Student: How does this minibinder sit on its target, a sterol-binding protein from Alphaproteobacteria?

Target: MGVQEIADKISARVASAGFDRSVKFDTGNDGVIVIDGSDVSTTDAPADCTIKLSLDDLESLIAGDLNPTMAFMSGKIKVEGDMSVAMALSQLIG

Starting design: SEEELEKKVDEILDKAIKEGVSDDIREKIKQELLKEAKKYGPEVLDFFLHLAQRPDYTAKVRLISEENGIKTYELSFESTEGVRVLLKFPLPNN

A model of the two together, with the target as the first chain:
């Protein structure tokens, strides 16, 4: 599953619930997903919070197969920036 | 338990607040952190406590803005490599 397919899934969730901050999922060489308000893009841009993880872990997270808190604790997910944004997003995805 | 959550918050703030933050502001930040734990899950405090206890991260609370009767404090965890994880607390004067 590619970054664009994951971005499409996030876009559907963000569109229905709304999101008023910006978050970037950074999967390294596999690409980025930037969520800014209700807009979701695969073009790199600055964000209030950057979440670094593998593409596989991102796929698991979106599918509800990866607990975001446990992922933070185990180091599967590295977070930089405003953590309140990441916490709000986890409620939309989970 | 509520008591365990309060102990974790106090431990985080003991690491992050050395001077320059009044007892009133500390208490307000504590109550906001407890609200975050109740809203998003108590394990969120485990994440912040983990960062506060790591020798490669420095925890700080700073006043970052003051406008329209709102003082915004920032709790930040900055690594020796310059990675910052943060939360912002806009606290009304009332």
């Amino acid at each position: 599953m590619g970054v664009q397919e994951i971005a499409d899934k996030i876009s559907a969730r963000v569109a229905s619930a709304g999101f008023d901050r910006s978050v970037k999922f950074d999967t390294g060489n596999d690409g980025v997903i930037v969520i800014d308000g209700s807009d979701v893009s695969t073009t790199d841009a600055p964000a209030d919070c950057t979440i670094k993880l593998s593409l596989d872990d991102l796929e698991s997270l979106i599918a509800g197969d990866l607990n975001p808190t446990m992922a933070f604790m185990s180091g599967k997910i590295k977070v930089e920036g405003d953590m309140s944004v990441a916490m709000a997003l986890s409620q939309l995805i989970g | 338990s509520e008591e365990e959550l309060e102990k974790k918050v106090d431990e985080i703030l003991d690491k992050a607040i050395k001077e320059g933050v009044s007892d009133d502001i500390r208490e307000k930040i504590k109550q906001e952190l407890l609200k975050e734990a109740k809203k998003y899950g108590p394990e969120v405090l485990d994440f912040f406590l983990h960062l506060a206890q790591r020798p490669d991260y420095t925890a700080k609370v700073r006043l970052i803005s003051e406008e329209n009767g709102i003082k915004t404090y920032e709790l930040s965890f900055e690594s020796t490599e310059g990675v910052r994880v943060l939360l912002k607390f806009p606290l009304p004067n009332n």

Tutor: The binder's third strand pairs with the target's backbone, R84 hydrogen-bonding to target G81, and L86 to target G81 and M83. Its second and third helices lay Y40, V44, F47 and F48 over a nonpolar target patch that includes F72, M83 and M87. All structures and binding effects here are computed, with no experimental test. Each mutant is built on and compared with the best design so far, the template.

Student: Does F47→M improve recognition of the target?

Tutor: Yes, predicted recognition improves, and this becomes the template. On the third helix, methionine keeps the ring's contacts with target F72 and M83 and adds T69. Binder F48, L51 and V85 also gain contacts, so a flexible chain may let its neighbours settle closer.

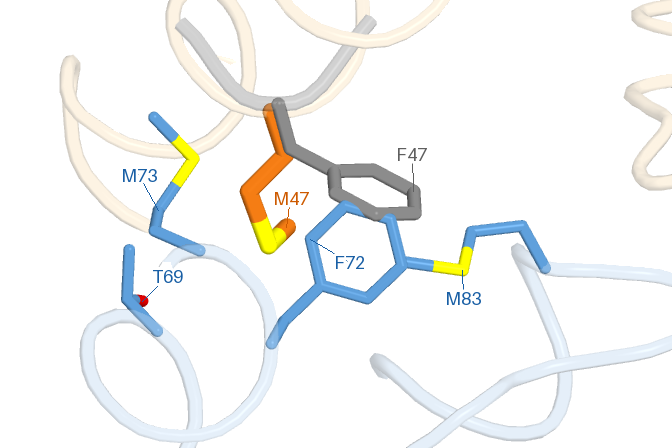
F47→M beside target T69, F72, M73 and M83, with the old side chain gray, the new one orange and target residues blue. In every panel, a dashed line is a polar contact in that particular model; a bond that most other predictions lack is treated as absent in the text.

Student: Is binding better after E43→K/H50→N/L51→P, or not?

Tutor: Not. It's predicted to be far worse. The original residues touch target T69, M73 and F72, respectively, whereas the mutant cannot be placed reliably. Proline may disrupt the third helix, though its effect isn't isolated.

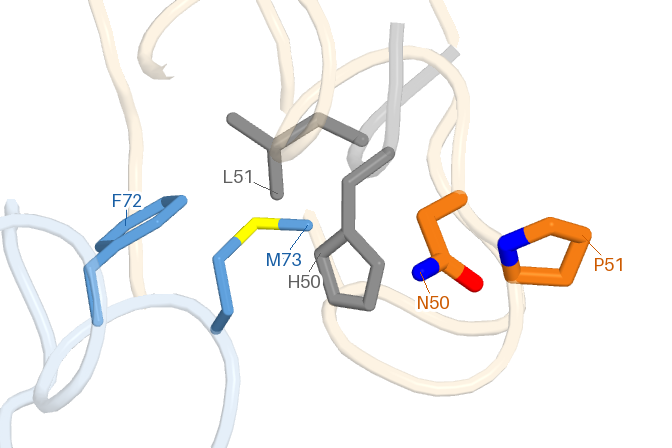
H50→N/L51→P, laid onto the template's pose, near target F72 and M73.

Student: Should L51→F keep, gain or lose binding?

Tutor: It's likely to lose a great deal. Leucine rests against target F72, and with phenylalanine no dependable pose emerges. Side-chain shape may matter here, but there are no new contacts to show how.

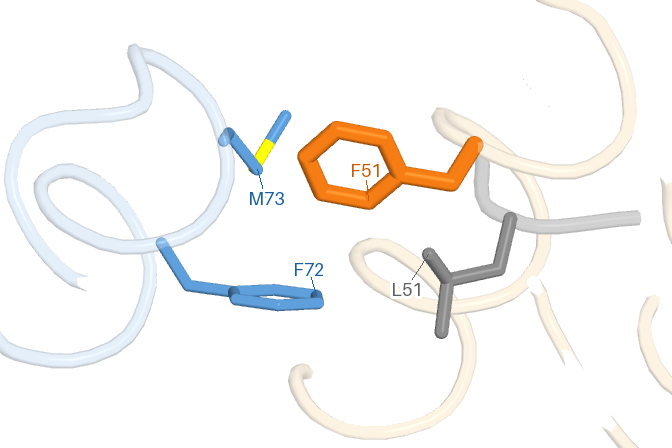
L51→F near target F72 and M73.

Student: Does Y40→M improve recognition?

Tutor: No, predicted recognition worsens. Both residues reach target M87 and Q91 from the second helix, so the contacts leave the loss unexplained.

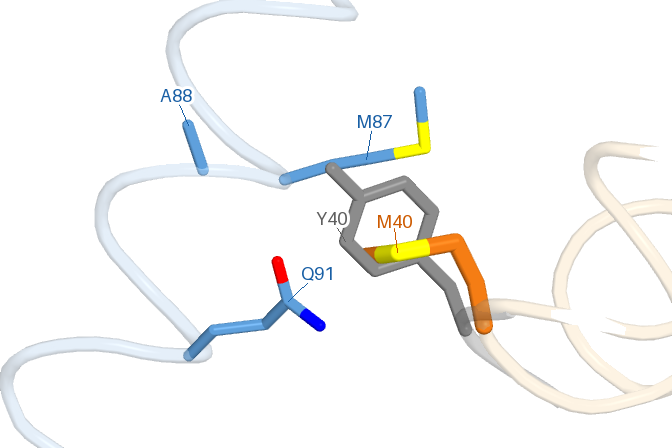
Y40→M near target M87, A88 and Q91.

Student: Is binding better after L86→F, or not?

Tutor: Better, yes, by prediction, and the replacement joins the template. This strand position keeps its backbone bonds to target G81 and M83 and still lies against G81 and D82. The partners are unchanged, but a flat, nonpolar ring may cover that loop better.

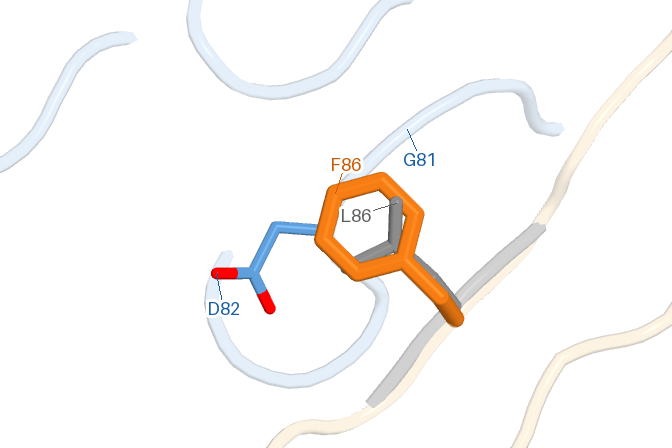
L86→F beside target G81 and D82.

Student: Is H50→F/V83→D/V85→F expected to keep, gain or lose binding?

Tutor: To lose it heavily. Binder F85 adds contacts with target F72 and E80, but position 50 loses F72, and binder M47 and F48 also lose contacts. Binder D83 forms a salt bridge with target K78 while sitting near the negative E80. Repulsion or disturbed packing could outweigh the gains.

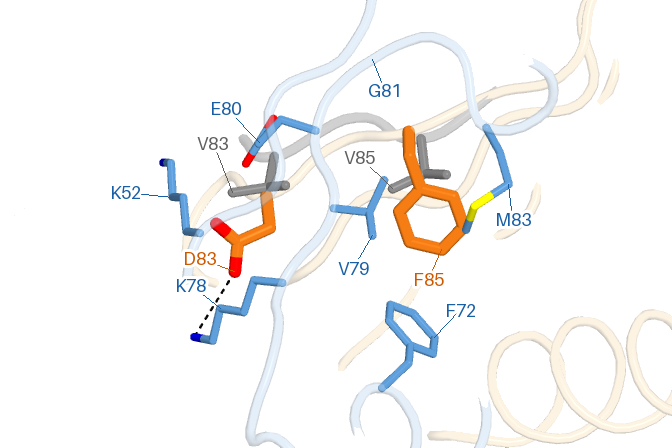
V83→D/V85→F among target K52, F72, K78, V79, E80, G81 and M83.

Student: Does D46→V/L51→Y/L87→I improve recognition?

Tutor: No, modelled recognition worsens. Position 46 only grazes target M73 either way. Binder Y51 keeps target F72 and adds M83, while position 87 loses M83 and binder M47 loses target T69. The lost packing may matter, but no single replacement can be blamed.

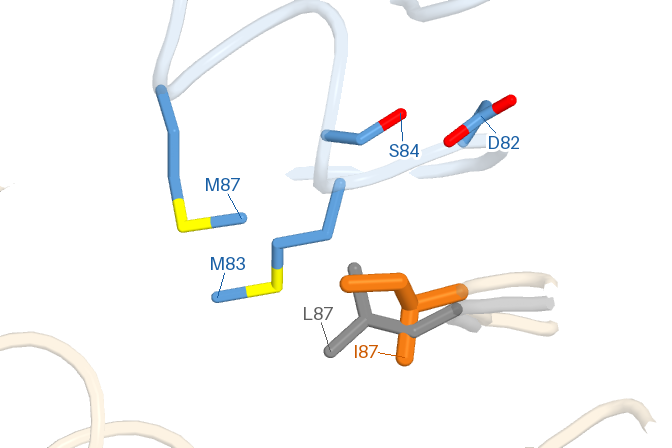
L87→I near target D82, M83, S84 and M87.

Student: Is binding better after F86→T, or not?

Tutor: Not. It's computed to be worse. Threonine keeps the backbone pairing and adds a hydrogen bond to target G81, but gives up the ring's packing on G81 and D82. Binder L87 also loses target M83. The added bond apparently cannot compensate.

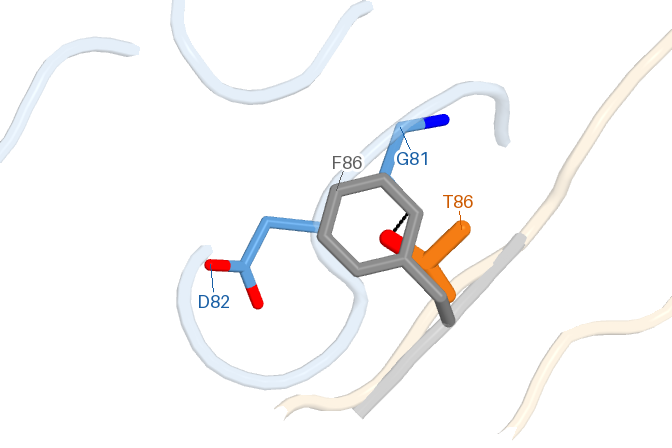
F86→T beside target G81 and D82.

Student: Would F86→V keep, gain or lose binding?

Tutor: It's likely to lose binding. Valine preserves the backbone bonds and touches target D82, but no longer covers G81. Although it generally suits strands, it seems too short here.

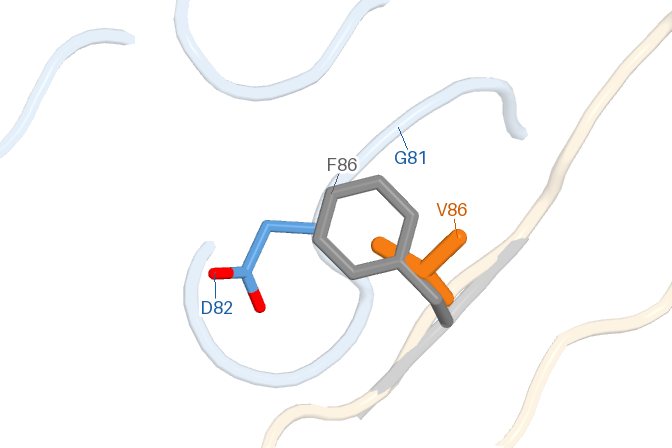
F86→V beside target G81 and D82.

Student: Does E43→H/H50→F/V85→P improve recognition?

Tutor: No, predicted recognition worsens sharply. In the template, position 43 meets target T69, position 50 meets F72 and M73, and position 85 meets V79 and M83. The mutant has no trustworthy placement. Proline could distort the pairing strand, though the other replacements may contribute.

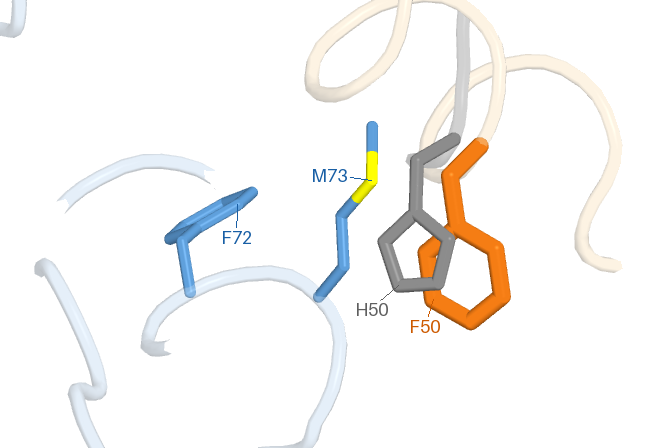
H50→F, laid onto the template's pose, near target F72 and M73.

Student: Is binding better after F48→R, or not?

Tutor: It's expected to be worse. Phenylalanine presses against target M83 and M87, whereas arginine only brushes M83 and S84. Binder M47 picks up target M87, but binder L87 loses target M83 and S84. A charge probably suits this methionine patch poorly.

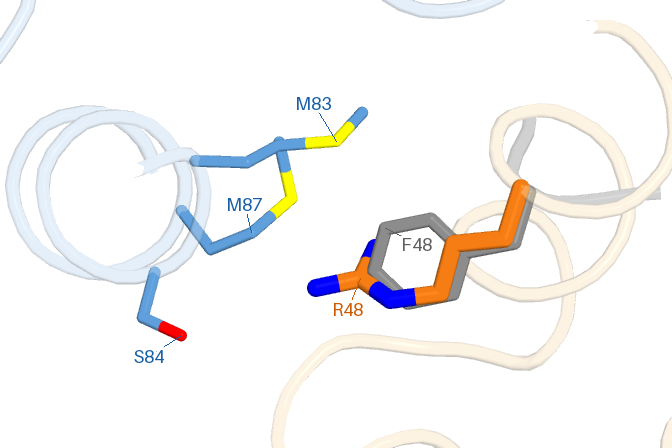
F48→R near target M83, S84 and M87.

Student: Should E43→H/V83→K/F86→Y keep, gain or lose binding?

Tutor: It's likely to lose binding. Histidine still touches target T69, lysine still touches target E80, and tyrosine retains the backbone bonds and loop packing. The contacts reveal neither the cause nor the replacement responsible.

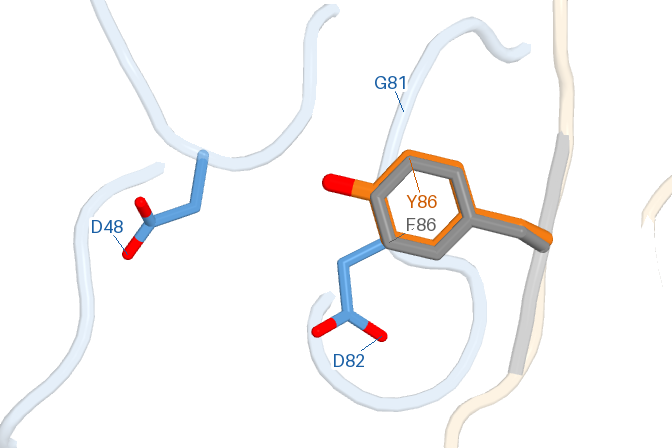
F86→Y near target D48, G81 and D82.

Student: Does K39→E/M47→F/F86→V improve recognition?

Tutor: No, computed recognition is far worse. In the template, K39 skims target Q91, M47 meets target T69, F72 and M83, and F86 covers the loop. The mutant's pose is too uncertain to compare. F86→V is unfavorable alone, and the other replacements may deepen the loss.

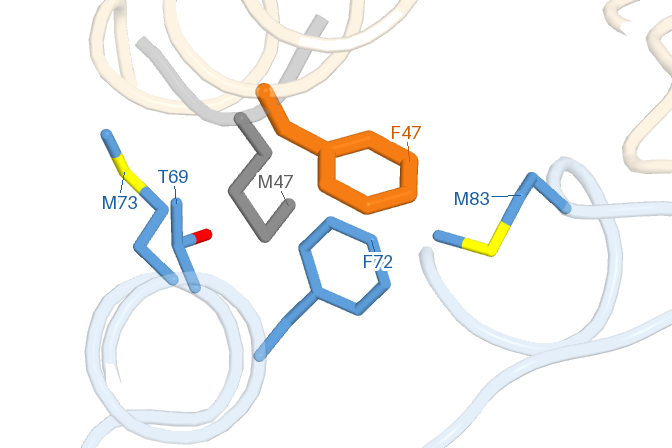
M47→F near target T69, F72, M73 and M83.

Student: Is binding better after F86→D, or not?

Tutor: Not. The prediction is far worse. The backbone bonds survive, but packing on target G81 and D82 disappears, and a negative charge now sits near D82. Repulsion probably compounds the loss of the ring.

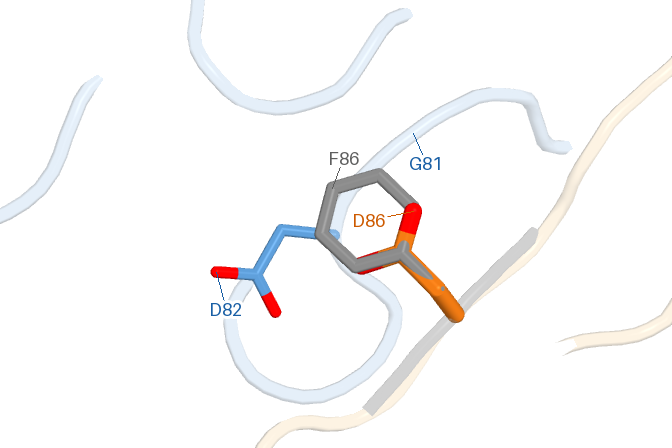
F86→D beside target G81 and D82.

Student: Is E36→F/V83→I/R84→K expected to keep, gain or lose binding?

Tutor: To gain a great deal, and all three replacements enter the template. On the second helix, E36 scarcely reaches target M87, while F36 lies against S84 and M87. Binder I83 keeps the contact with target E80, and K84 the backbone bond to target G81, though binder F48 loses target M87. Nonpolar packing at 36 is a plausible cause, but no mutant isolates it.

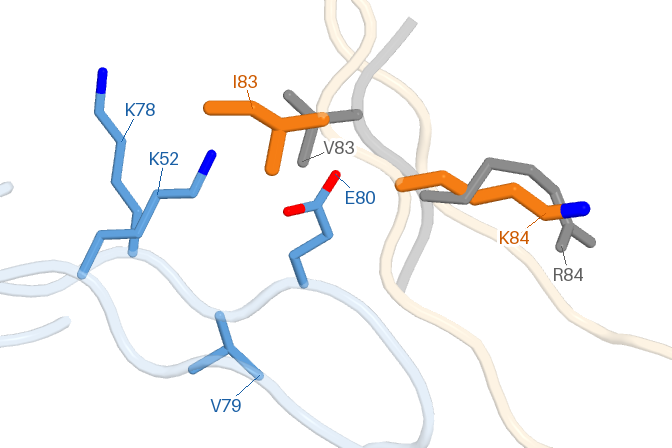
V83→I/R84→K near target K52, K78, V79 and E80.

Student: Does M47→F alone improve recognition?

Tutor: No, predicted recognition falls steeply. The ring touches target F72 and M83, as methionine does, but binder L51 loses F72. This again suggests that methionine leaves its neighbour room to pack.

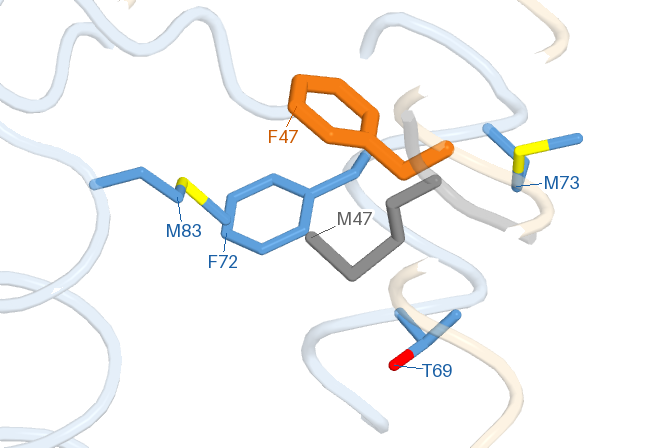
M47→F beside target T69, F72, M73 and M83.

Student: Is binding better after F86→L, or not?

Tutor: Not. It's modelled as worse. Leucine keeps the same backbone bonds and contacts with target G81 and D82, so the ring's advantage may lie in its broader face.

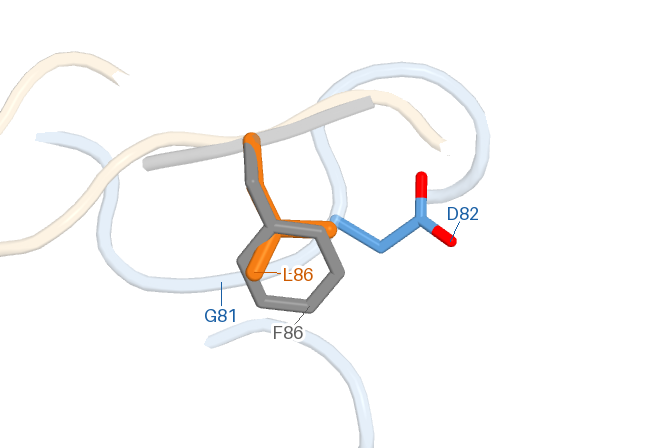
F86→L beside target G81 and D82.

Student: Which design comes out best overall?

Tutor: The template carrying E36→F/F47→M/V83→I/R84→K/L86→F. It is predicted to bind far better than the starting design, with a confidently modelled interface.

Final design: SEEELEKKVDEILDKAIKEGVSDDIREKIKQELLKFAKKYGPEVLDMFLHLAQRPDYTAKVRLISEENGIKTYELSFESTEGIKVFLKFPLPNN

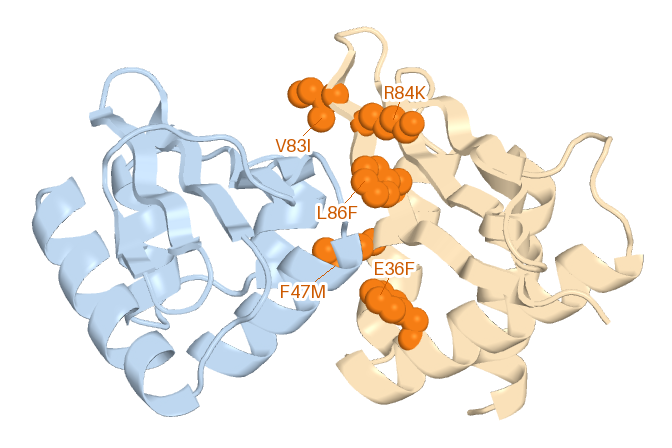
The final complex, with the target pale blue, the binder pale orange and side chains that differ from the start as orange spheres.

Student: What does this target want from a binder?

Tutor: The predictions favor backbone pairing beside nonpolar packing. Binder positions 84 and 86 bond to the target's backbone around G81, and phenylalanine does best of the residues tried at 86. Nearby, binder V85 and L87 meet target M83, and binder E81 forms a salt bridge with target K78.

Over target F72, M83 and M87, they favor flexible methionine at binder position 47, leucine at 51, and aromatic rings at 40 and 48. Binder F36, I83 and K84 are favored as a set.

They argue against charge at binder positions 48 and 86, especially an acid beside target D82, against small residues at 86, and against phenylalanine at 47 or 51. Proline in the contacting helix or strand also looks risky, though that evidence comes only from combined replacements.